Scientist: The target is an SLH domain-containing protein from Bacillota: MTRLEIAKLLAYIANEMGMNISEFEIVNYNDIEQVAENEKPYIYIAADKGFIKGDGLNFKPFDYCTYQEAYIILYRFYNSL

The starting binder is a nanobody, numbered sequentially along its chain: QVQLQESGGGLVQAGGSLRLSCAASGSIFRNFVMGWYRQAPGKEREFVAAISSRGRTHYADSVKGRFTISRDNAKNTVYLQMNSLKPEDTAVYYCAVLYFVGEPQYYWGQGTQVTVSS

This is the structural model for those sequences.
Amino acid sequence: MTRLEIAKLLAYIANEMGMNISEFEIVNYNDIEQVAENEKPYIYIAADKGFIKGDGLNFKPFDYCTYQEAYIILYRFYNSL
Amino acid sequence: QVQLQESGGGLVQAGGSLRLSCAASGSIFRNFVMGWYRQAPGKEREFVAAISSRGRTHYADSVKGRFTISRDNAKNTVYLQMNSLKPEDTAVYYCAVLYFVGEPQYYWGQGTQVTVSS
């Protein structure tokens, strides 16, 4: 799964588990210009809520997640619940 | 329930300016991302600008540097300052509130016509 696809999945799960994800901040990255405008909010939510962190400049929305990254993402998500 | 009412549209010459306003009813509104979209005849509604409750902004490339979104949370009002207007900016402008229920959902205003003549 790409990092964008994981962000979308986690937004769905967070909502199903009762987290309020409608109140989020816009987090701008240099590498999300090619992401569709209706998909950018998934990135904002993931970054604002701490599920998926960029490197301060880039989110890398189309990069595939490594096993190590997936473990860290799931750990952060679990602790956000 | 949220109701959105746009105002400030009209006819303006190319190079001119307009300021749109969007008054929202409902207290929950101030915590949500708000934005402006526009729709020209025969085209799909397209993103223009968004602003978060804390004032962070995002703009479509076609309006960067010419349009400024702002909000006044005490008045539940969002503004779009449109400068250096072009005929291509002619559209109905819609205020929107973005919220999530696992996927993006929108409350839409009625729209206000902006017409830019050459």

Colleague: All structures and binding effects here are computed and would need confirming by experiment.

Scientist: How does a binder carrying F32Y and R56N compare with the starting parent in affinity?

Colleague: It is predicted to outperform it, and becomes the parent. In CDR1, Y32 rests against target S22 and E23, as phenylalanine does. In CDR2, N56 trades arginine's packing on target I26 for a hydrogen bond to target E25, which also gains a salt bridge from binder R54. Better polar pairing may help, but neither mutation can be credited alone.

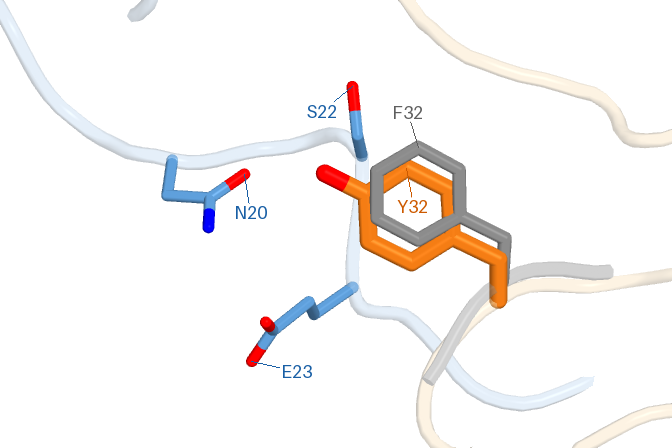
Binder mutation F32Y, with the old side chain gray, the new one orange and target N20, S22 and E23 blue. In every panel, a dashed line is a polar contact in that particular model; the text follows the consensus of the predictions, so the two can differ.

Scientist: Do N56R and T57I together strengthen or weaken the complex?

Colleague: Neither, by prediction, so the parent stays. Binder R56 returns to target I26 and gives up the bond to E25, which suggests that bond is dispensable. Binder position 57 holds target N28 through its backbone, something isoleucine does as readily as threonine.

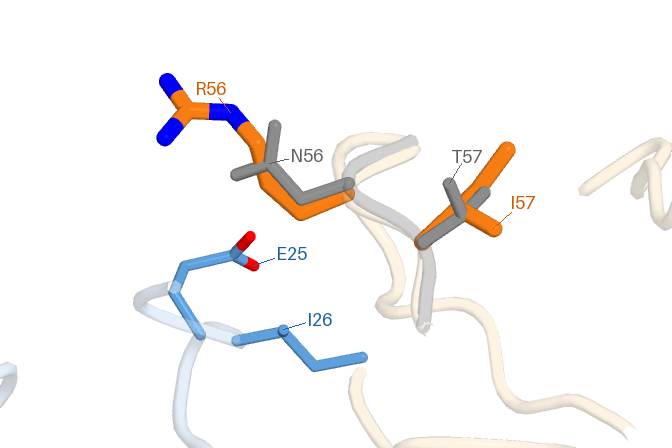
Binder mutations N56R and T57I with target E25 and I26.

Scientist: How does binding shift, if at all, with F100Y?

Colleague: Predicted binding shifts downward. In CDR3, F100 lies against a hydrophobic patch of target I21, F24, P41, Y42 and I45. Tyrosine loses F24, P41 and I45, reaches target A11 and N15, and hydrogen-bonds to the backbone of Y12. Binder R54 also loses its salt bridge. The new contacts apparently don't repay these losses.

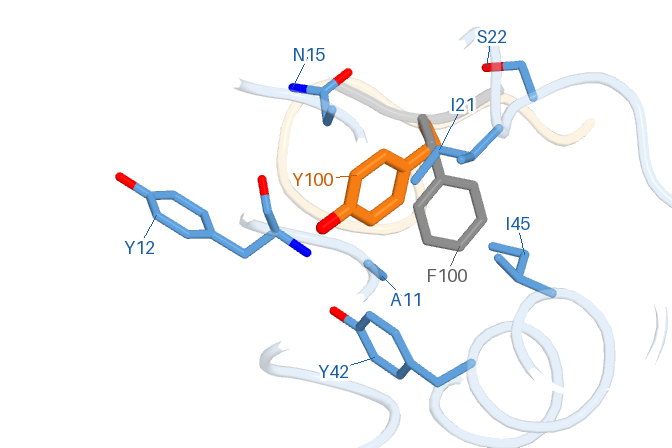
Binder mutation F100Y with target A11, Y12, N15, I21, Y42 and I45.

Scientist: Gain, loss or no change from N31R?

Colleague: Essentially no predicted change. Binder R31 keeps asparagine's contact with target E23 and adds a salt bridge to it. Pairing charges means partly stripping them of water, which may cancel the benefit.

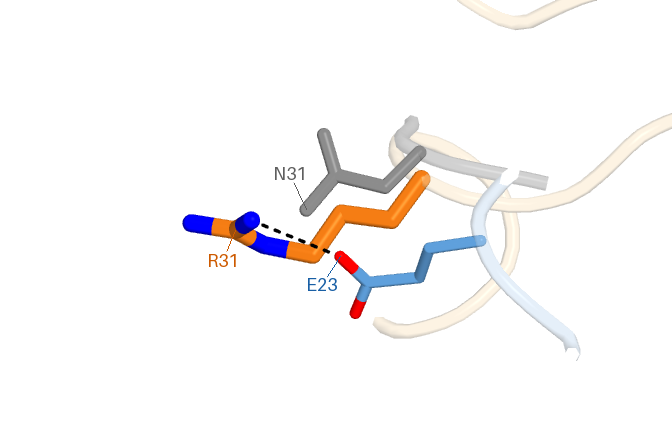
Binder mutation N31R beside target E23.

Scientist: Would Y32L bind any differently from the parent?

Colleague: No, essentially no differently in the model. Leucine covers target S22 and E23 as tyrosine does, so a ring seems unnecessary. Binder Y99 gains contact with target S22, and binder D61 no longer sits near the like-charged target E33, without net benefit.

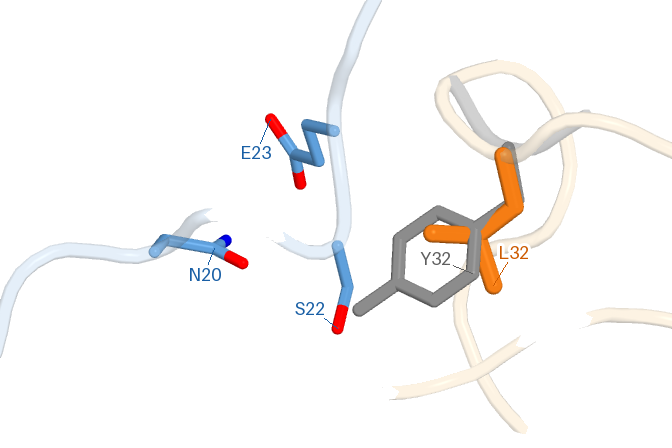
Binder mutation Y32L with target N20, S22 and E23.

Scientist: If we introduced E103G, should we expect the binder to improve?

Colleague: Yes, improvement is expected, and this mutant becomes the parent. In CDR3, E103 only grazes target Y42, and glycine only grazes target Y12 and N15, while binder P104 loses its contact with Y42. The contacts don't explain the gain. Shedding a negative charge near an acidic target, or freeing the loop's backbone, might.

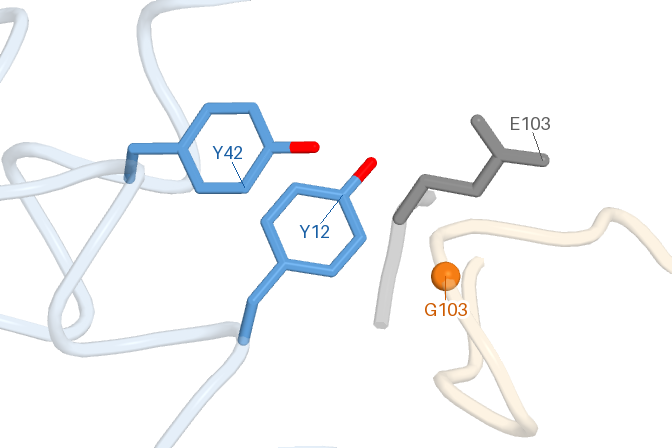
Binder mutation E103G with target Y12 and Y42.

Scientist: How does Q105R compare with this parent in affinity?

Colleague: It matches the parent closely in the predictions. Neither glutamine nor arginine at this CDR3 position makes lasting contact with the target, so the added charge has no evident partner.

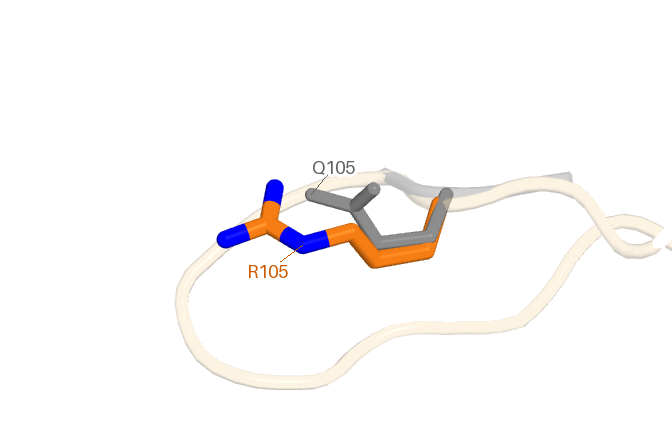
Binder mutation Q105R, with no target residue near enough to draw.

Scientist: Do Y32R and F100L strengthen or weaken the complex?

Colleague: They are predicted to weaken it greatly. Binder R32 keeps target S22 but loses E23, despite their opposite charges. Binder L100 keeps target I21 and I45 and the backbone bond to S22, but loses Y42. Losing that aromatic pairing is a plausible cost, though either mutation could contribute.

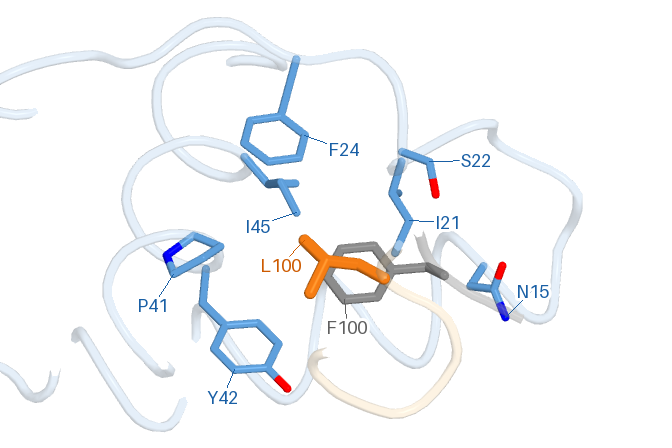
Binder mutation F100L with target I21, S22, F24, P41, Y42 and I45.

Scientist: How does binding shift, if at all, with F100Y on the parent that carries G103?

Colleague: Downward again, as computed. This time tyrosine keeps phenylalanine's contacts with target I21, Y42 and I45 and the backbone bond to S22, so the contacts offer no explanation. Both results would fit a hydroxyl being poorly accommodated at this hydrophobic patch.

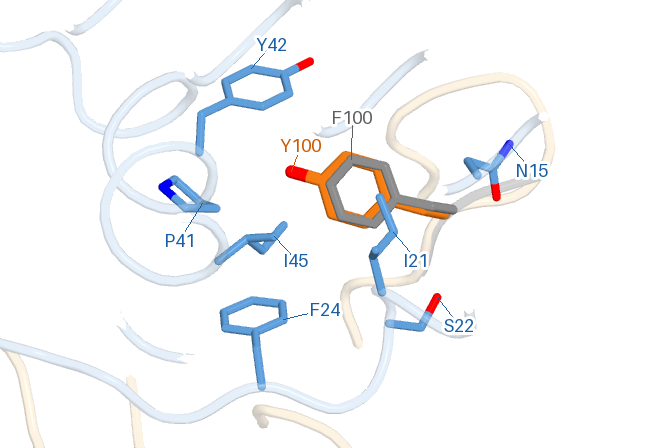
Binder mutation F100Y with target N15, I21, S22, Y42 and I45.

Scientist: Gain, loss or no change from S52V with G102Y?

Colleague: A large predicted loss, and the mutant cannot be placed reliably on the target. In the parent, binder S52 hydrogen-bonds to target E25 and nestles against E25 and I26, while binder G102 skims target N15 and E16. Valine lacks serine's hydroxyl, and tyrosine adds bulk and restricts the loop. Either could be responsible.

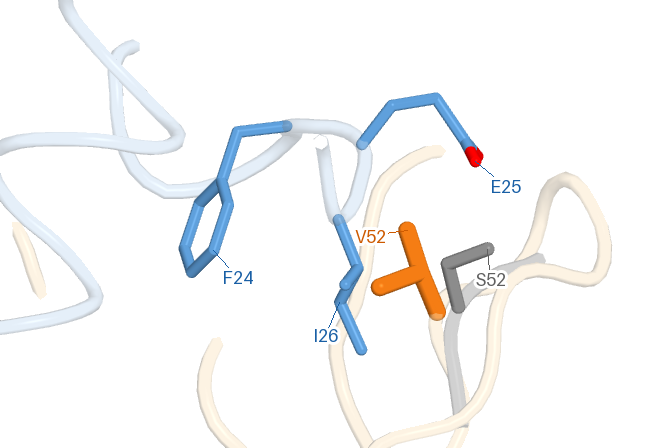
Binder mutation S52V, overlaid on the parent's pose, with target F24, E25 and I26.

Scientist: Would T57R leave the binder holding the target any differently?

Colleague: No, modelled binding is about the same. The backbone bond to target N28 persists, and binder H58 picks up contact with target I26. Threonine, isoleucine and arginine all preserve that bond, which probably explains the position's tolerance.

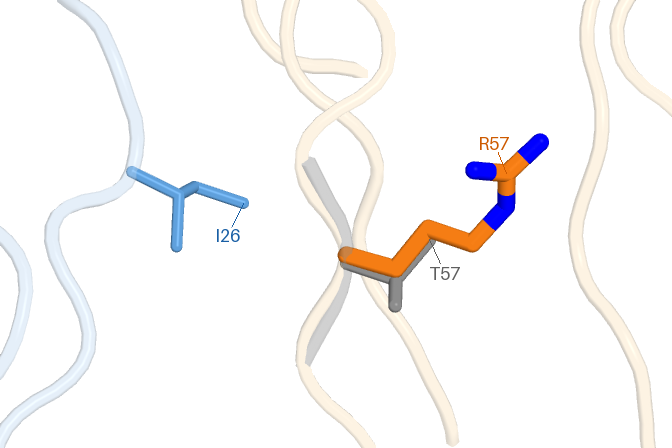
Binder mutation T57R near target I26.

Scientist: Should we expect improvement from Y99G with G102Q?

Colleague: No, expect a steep decline, with no trustworthy bound structure. Binder Y99 only brushes target S22, and binder G102 only brushes target N15 and E16, so direct contacts explain little. These residues may instead shape CDR3 around F100. Both replacements of G102 come with another mutation, so its own role remains uncertain.

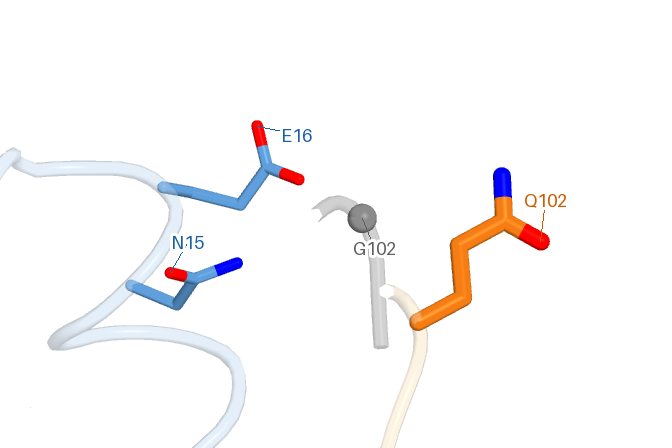
Binder mutation G102Q with target N15 and E16.

Scientist: How does L98M with F100P compare with the parent in affinity?

Colleague: It is predicted to fall far short. Binder L98 sits against target F24 and P41, which methionine scarcely reaches. Binder P100 contacts target P41, Y42 and I45 but loses I21, and its backbone bond moves from target S22 to Y42. Farther away, binder H58 loses its bond to target K40, while binder Y99 gains one to target N15. The whole interface seems to settle into a poorer fit.

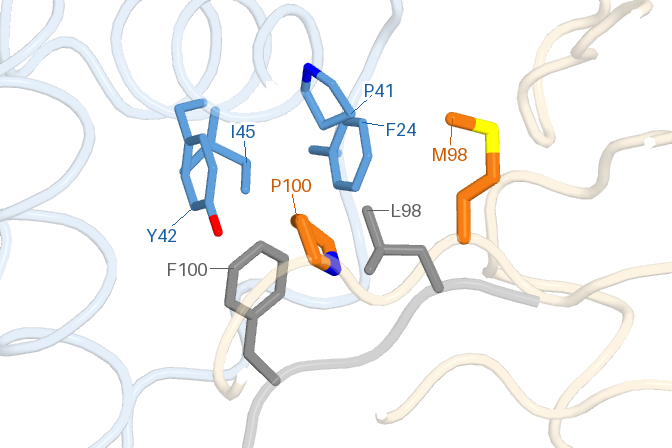
Binder mutations F100P and L98M, with the parent overlaid on the new pose, beside target F24, P41, Y42 and I45.

Scientist: Does N31L strengthen or weaken the complex?

Colleague: It weakens the modelled complex. Leucine still touches target E23, so no lost contact accounts for it. Since asparagine and arginine perform alike here, a polar side chain probably suits that carboxylate better than a hydrocarbon does.

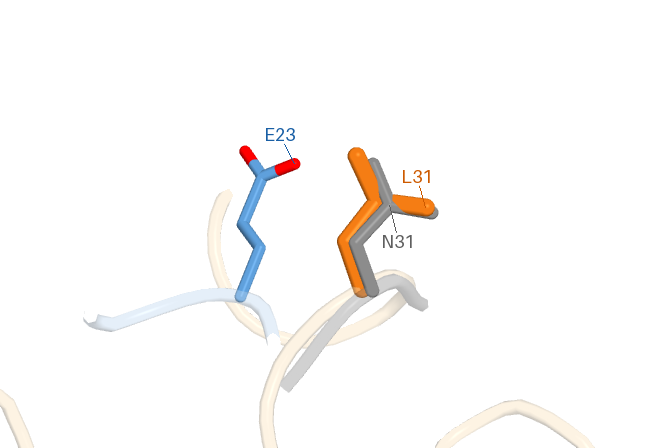
Binder mutation N31L beside target E23.

Scientist: How does binding shift, if at all, with V33Y and N56F?

Colleague: Sharply downward in the predictions, with no dependable docking arrangement. Binder V33 fits against target F24 and I26, where tyrosine may be too large. Binder N56 hydrogen-bonds to target E25 and the backbone of I26, which a phenylalanine side chain cannot do. The two effects can't be separated.

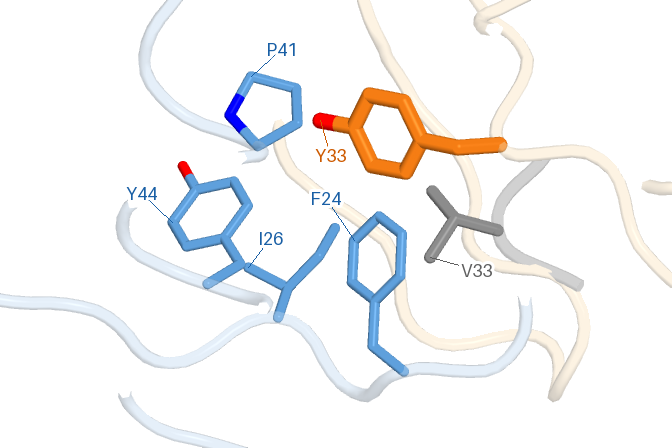
Binder mutation V33Y with target F24, I26, P41 and Y44.

Scientist: Gain, loss or no change from Y32N with A50V?

Colleague: A predicted loss. Binder N32 hardly reaches target S22 and E23, which tyrosine covers. Binder V50 meets target I26 more fully than alanine, and CDR3 gains contacts with target A11 and Y42. Thinner packing at position 32 may outweigh these additions, or valine may crowd its neighbours.

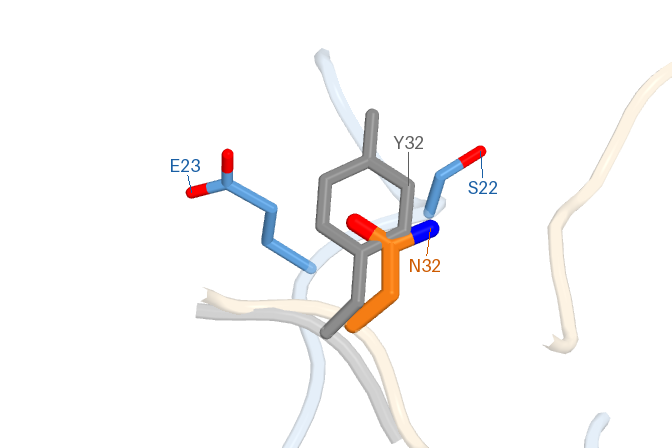
Binder mutation Y32N with target S22 and E23.

Scientist: Would V33I with P104I bind any differently from the parent?

Colleague: No, essentially no differently, as modelled. Binder I33 keeps valine's contacts with target F24 and I26. Binder I104 swaps proline's contact with target Y12 for F24, P41 and Y42, plus a backbone bond to Y42. Binder F100 gains contacts too, but L98 loses target P41, so packing may simply be redistributed.

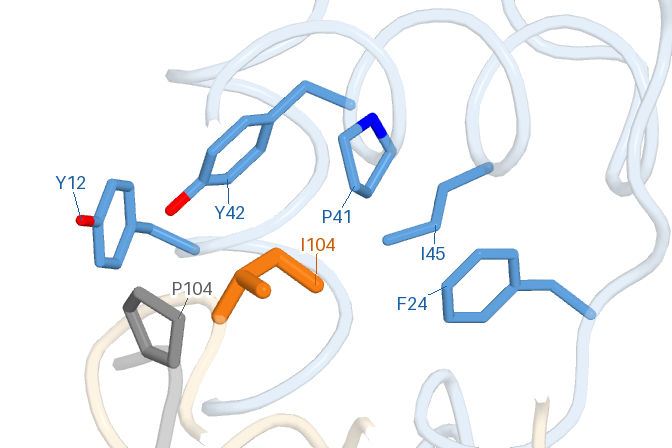
Binder mutation P104I with target Y12, F24, P41, Y42 and I45.

Scientist: If we introduced V33L, should we expect improvement?

Colleague: No, expect a decline. Leucine still meets target F24 and I26, and binder P104 regains target Y42, so the contacts show no obvious fault. Shape may matter, since valine and isoleucine branch next to the backbone and leucine branches farther out.

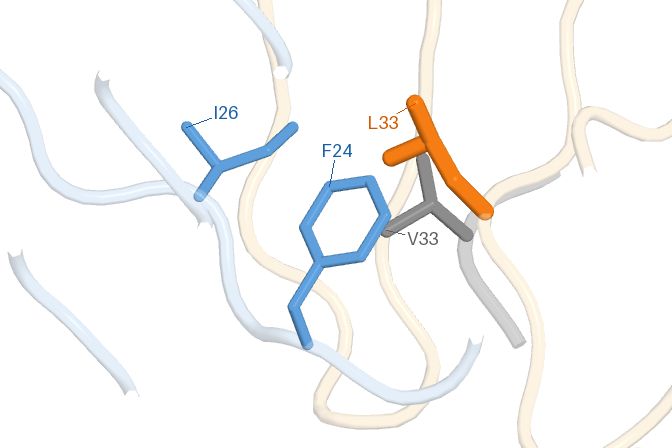
Binder mutation V33L with target F24 and I26.

Scientist: How does V101I with P104I compare with the parent in affinity?

Colleague: Its predicted affinity is a close match. Binder V101 only grazes target N15, and isoleucine there finds no stable partner. Binder I104 again takes up target F24, P41 and Y42, while binder L98 loses P41. Binder F100 gains target A11, Y12 and N15 but loses I45. The exchanges appear to balance.

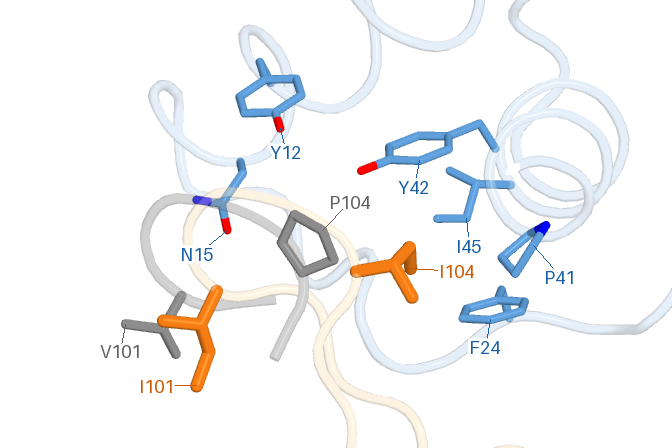
Binder mutations P104I and V101I with target Y12, N15, F24, P41, Y42 and I45.

Scientist: Which design comes out best overall?

Colleague: The one carrying F32Y, R56N and E103G, which has a confidently modelled interface and is predicted to bind better than the start: QVQLQESGGGLVQAGGSLRLSCAASGSIFRNYVMGWYRQAPGKEREFVAAISSRGNTHYADSVKGRFTISRDNAKNTVYLQMNSLKPEDTAVYYCAVLYFVGGPQYYWGQGTQVTVSS

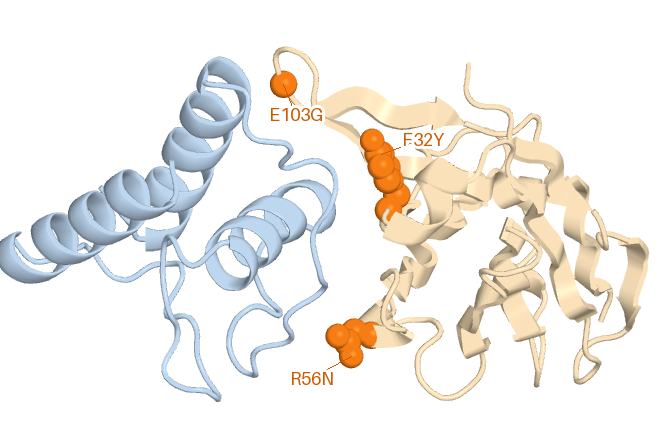
The final complex, with the target pale blue, the binder pale orange and side chains that differ from the start as orange spheres.

Scientist: What does this target want from a binder?

Colleague: The predictions favor closely fitted hydrophobic side chains beside a polar network. Binder F100 covers target I21, Y42 and I45, binder L98 covers target F24 and P41, and binder V33, or perhaps isoleucine, covers target F24 and I26. Binder S52, S53, N56 and the backbone of R54 hydrogen-bond to target E25, while binder H58 bonds to target E37 and K40, though their individual worth is untested.

On the binder, they also favor a polar residue at 31, tyrosine or leucine at 32, and glycine over glutamate at 103, with latitude at 57 and 105. They argue against tyrosine at 100 and leucine at 31 or 33. Less certainly, because the mutations come in pairs, they discourage shrinking F100, enlarging G102, or putting hydrophobic side chains in place of those that bond to target E25.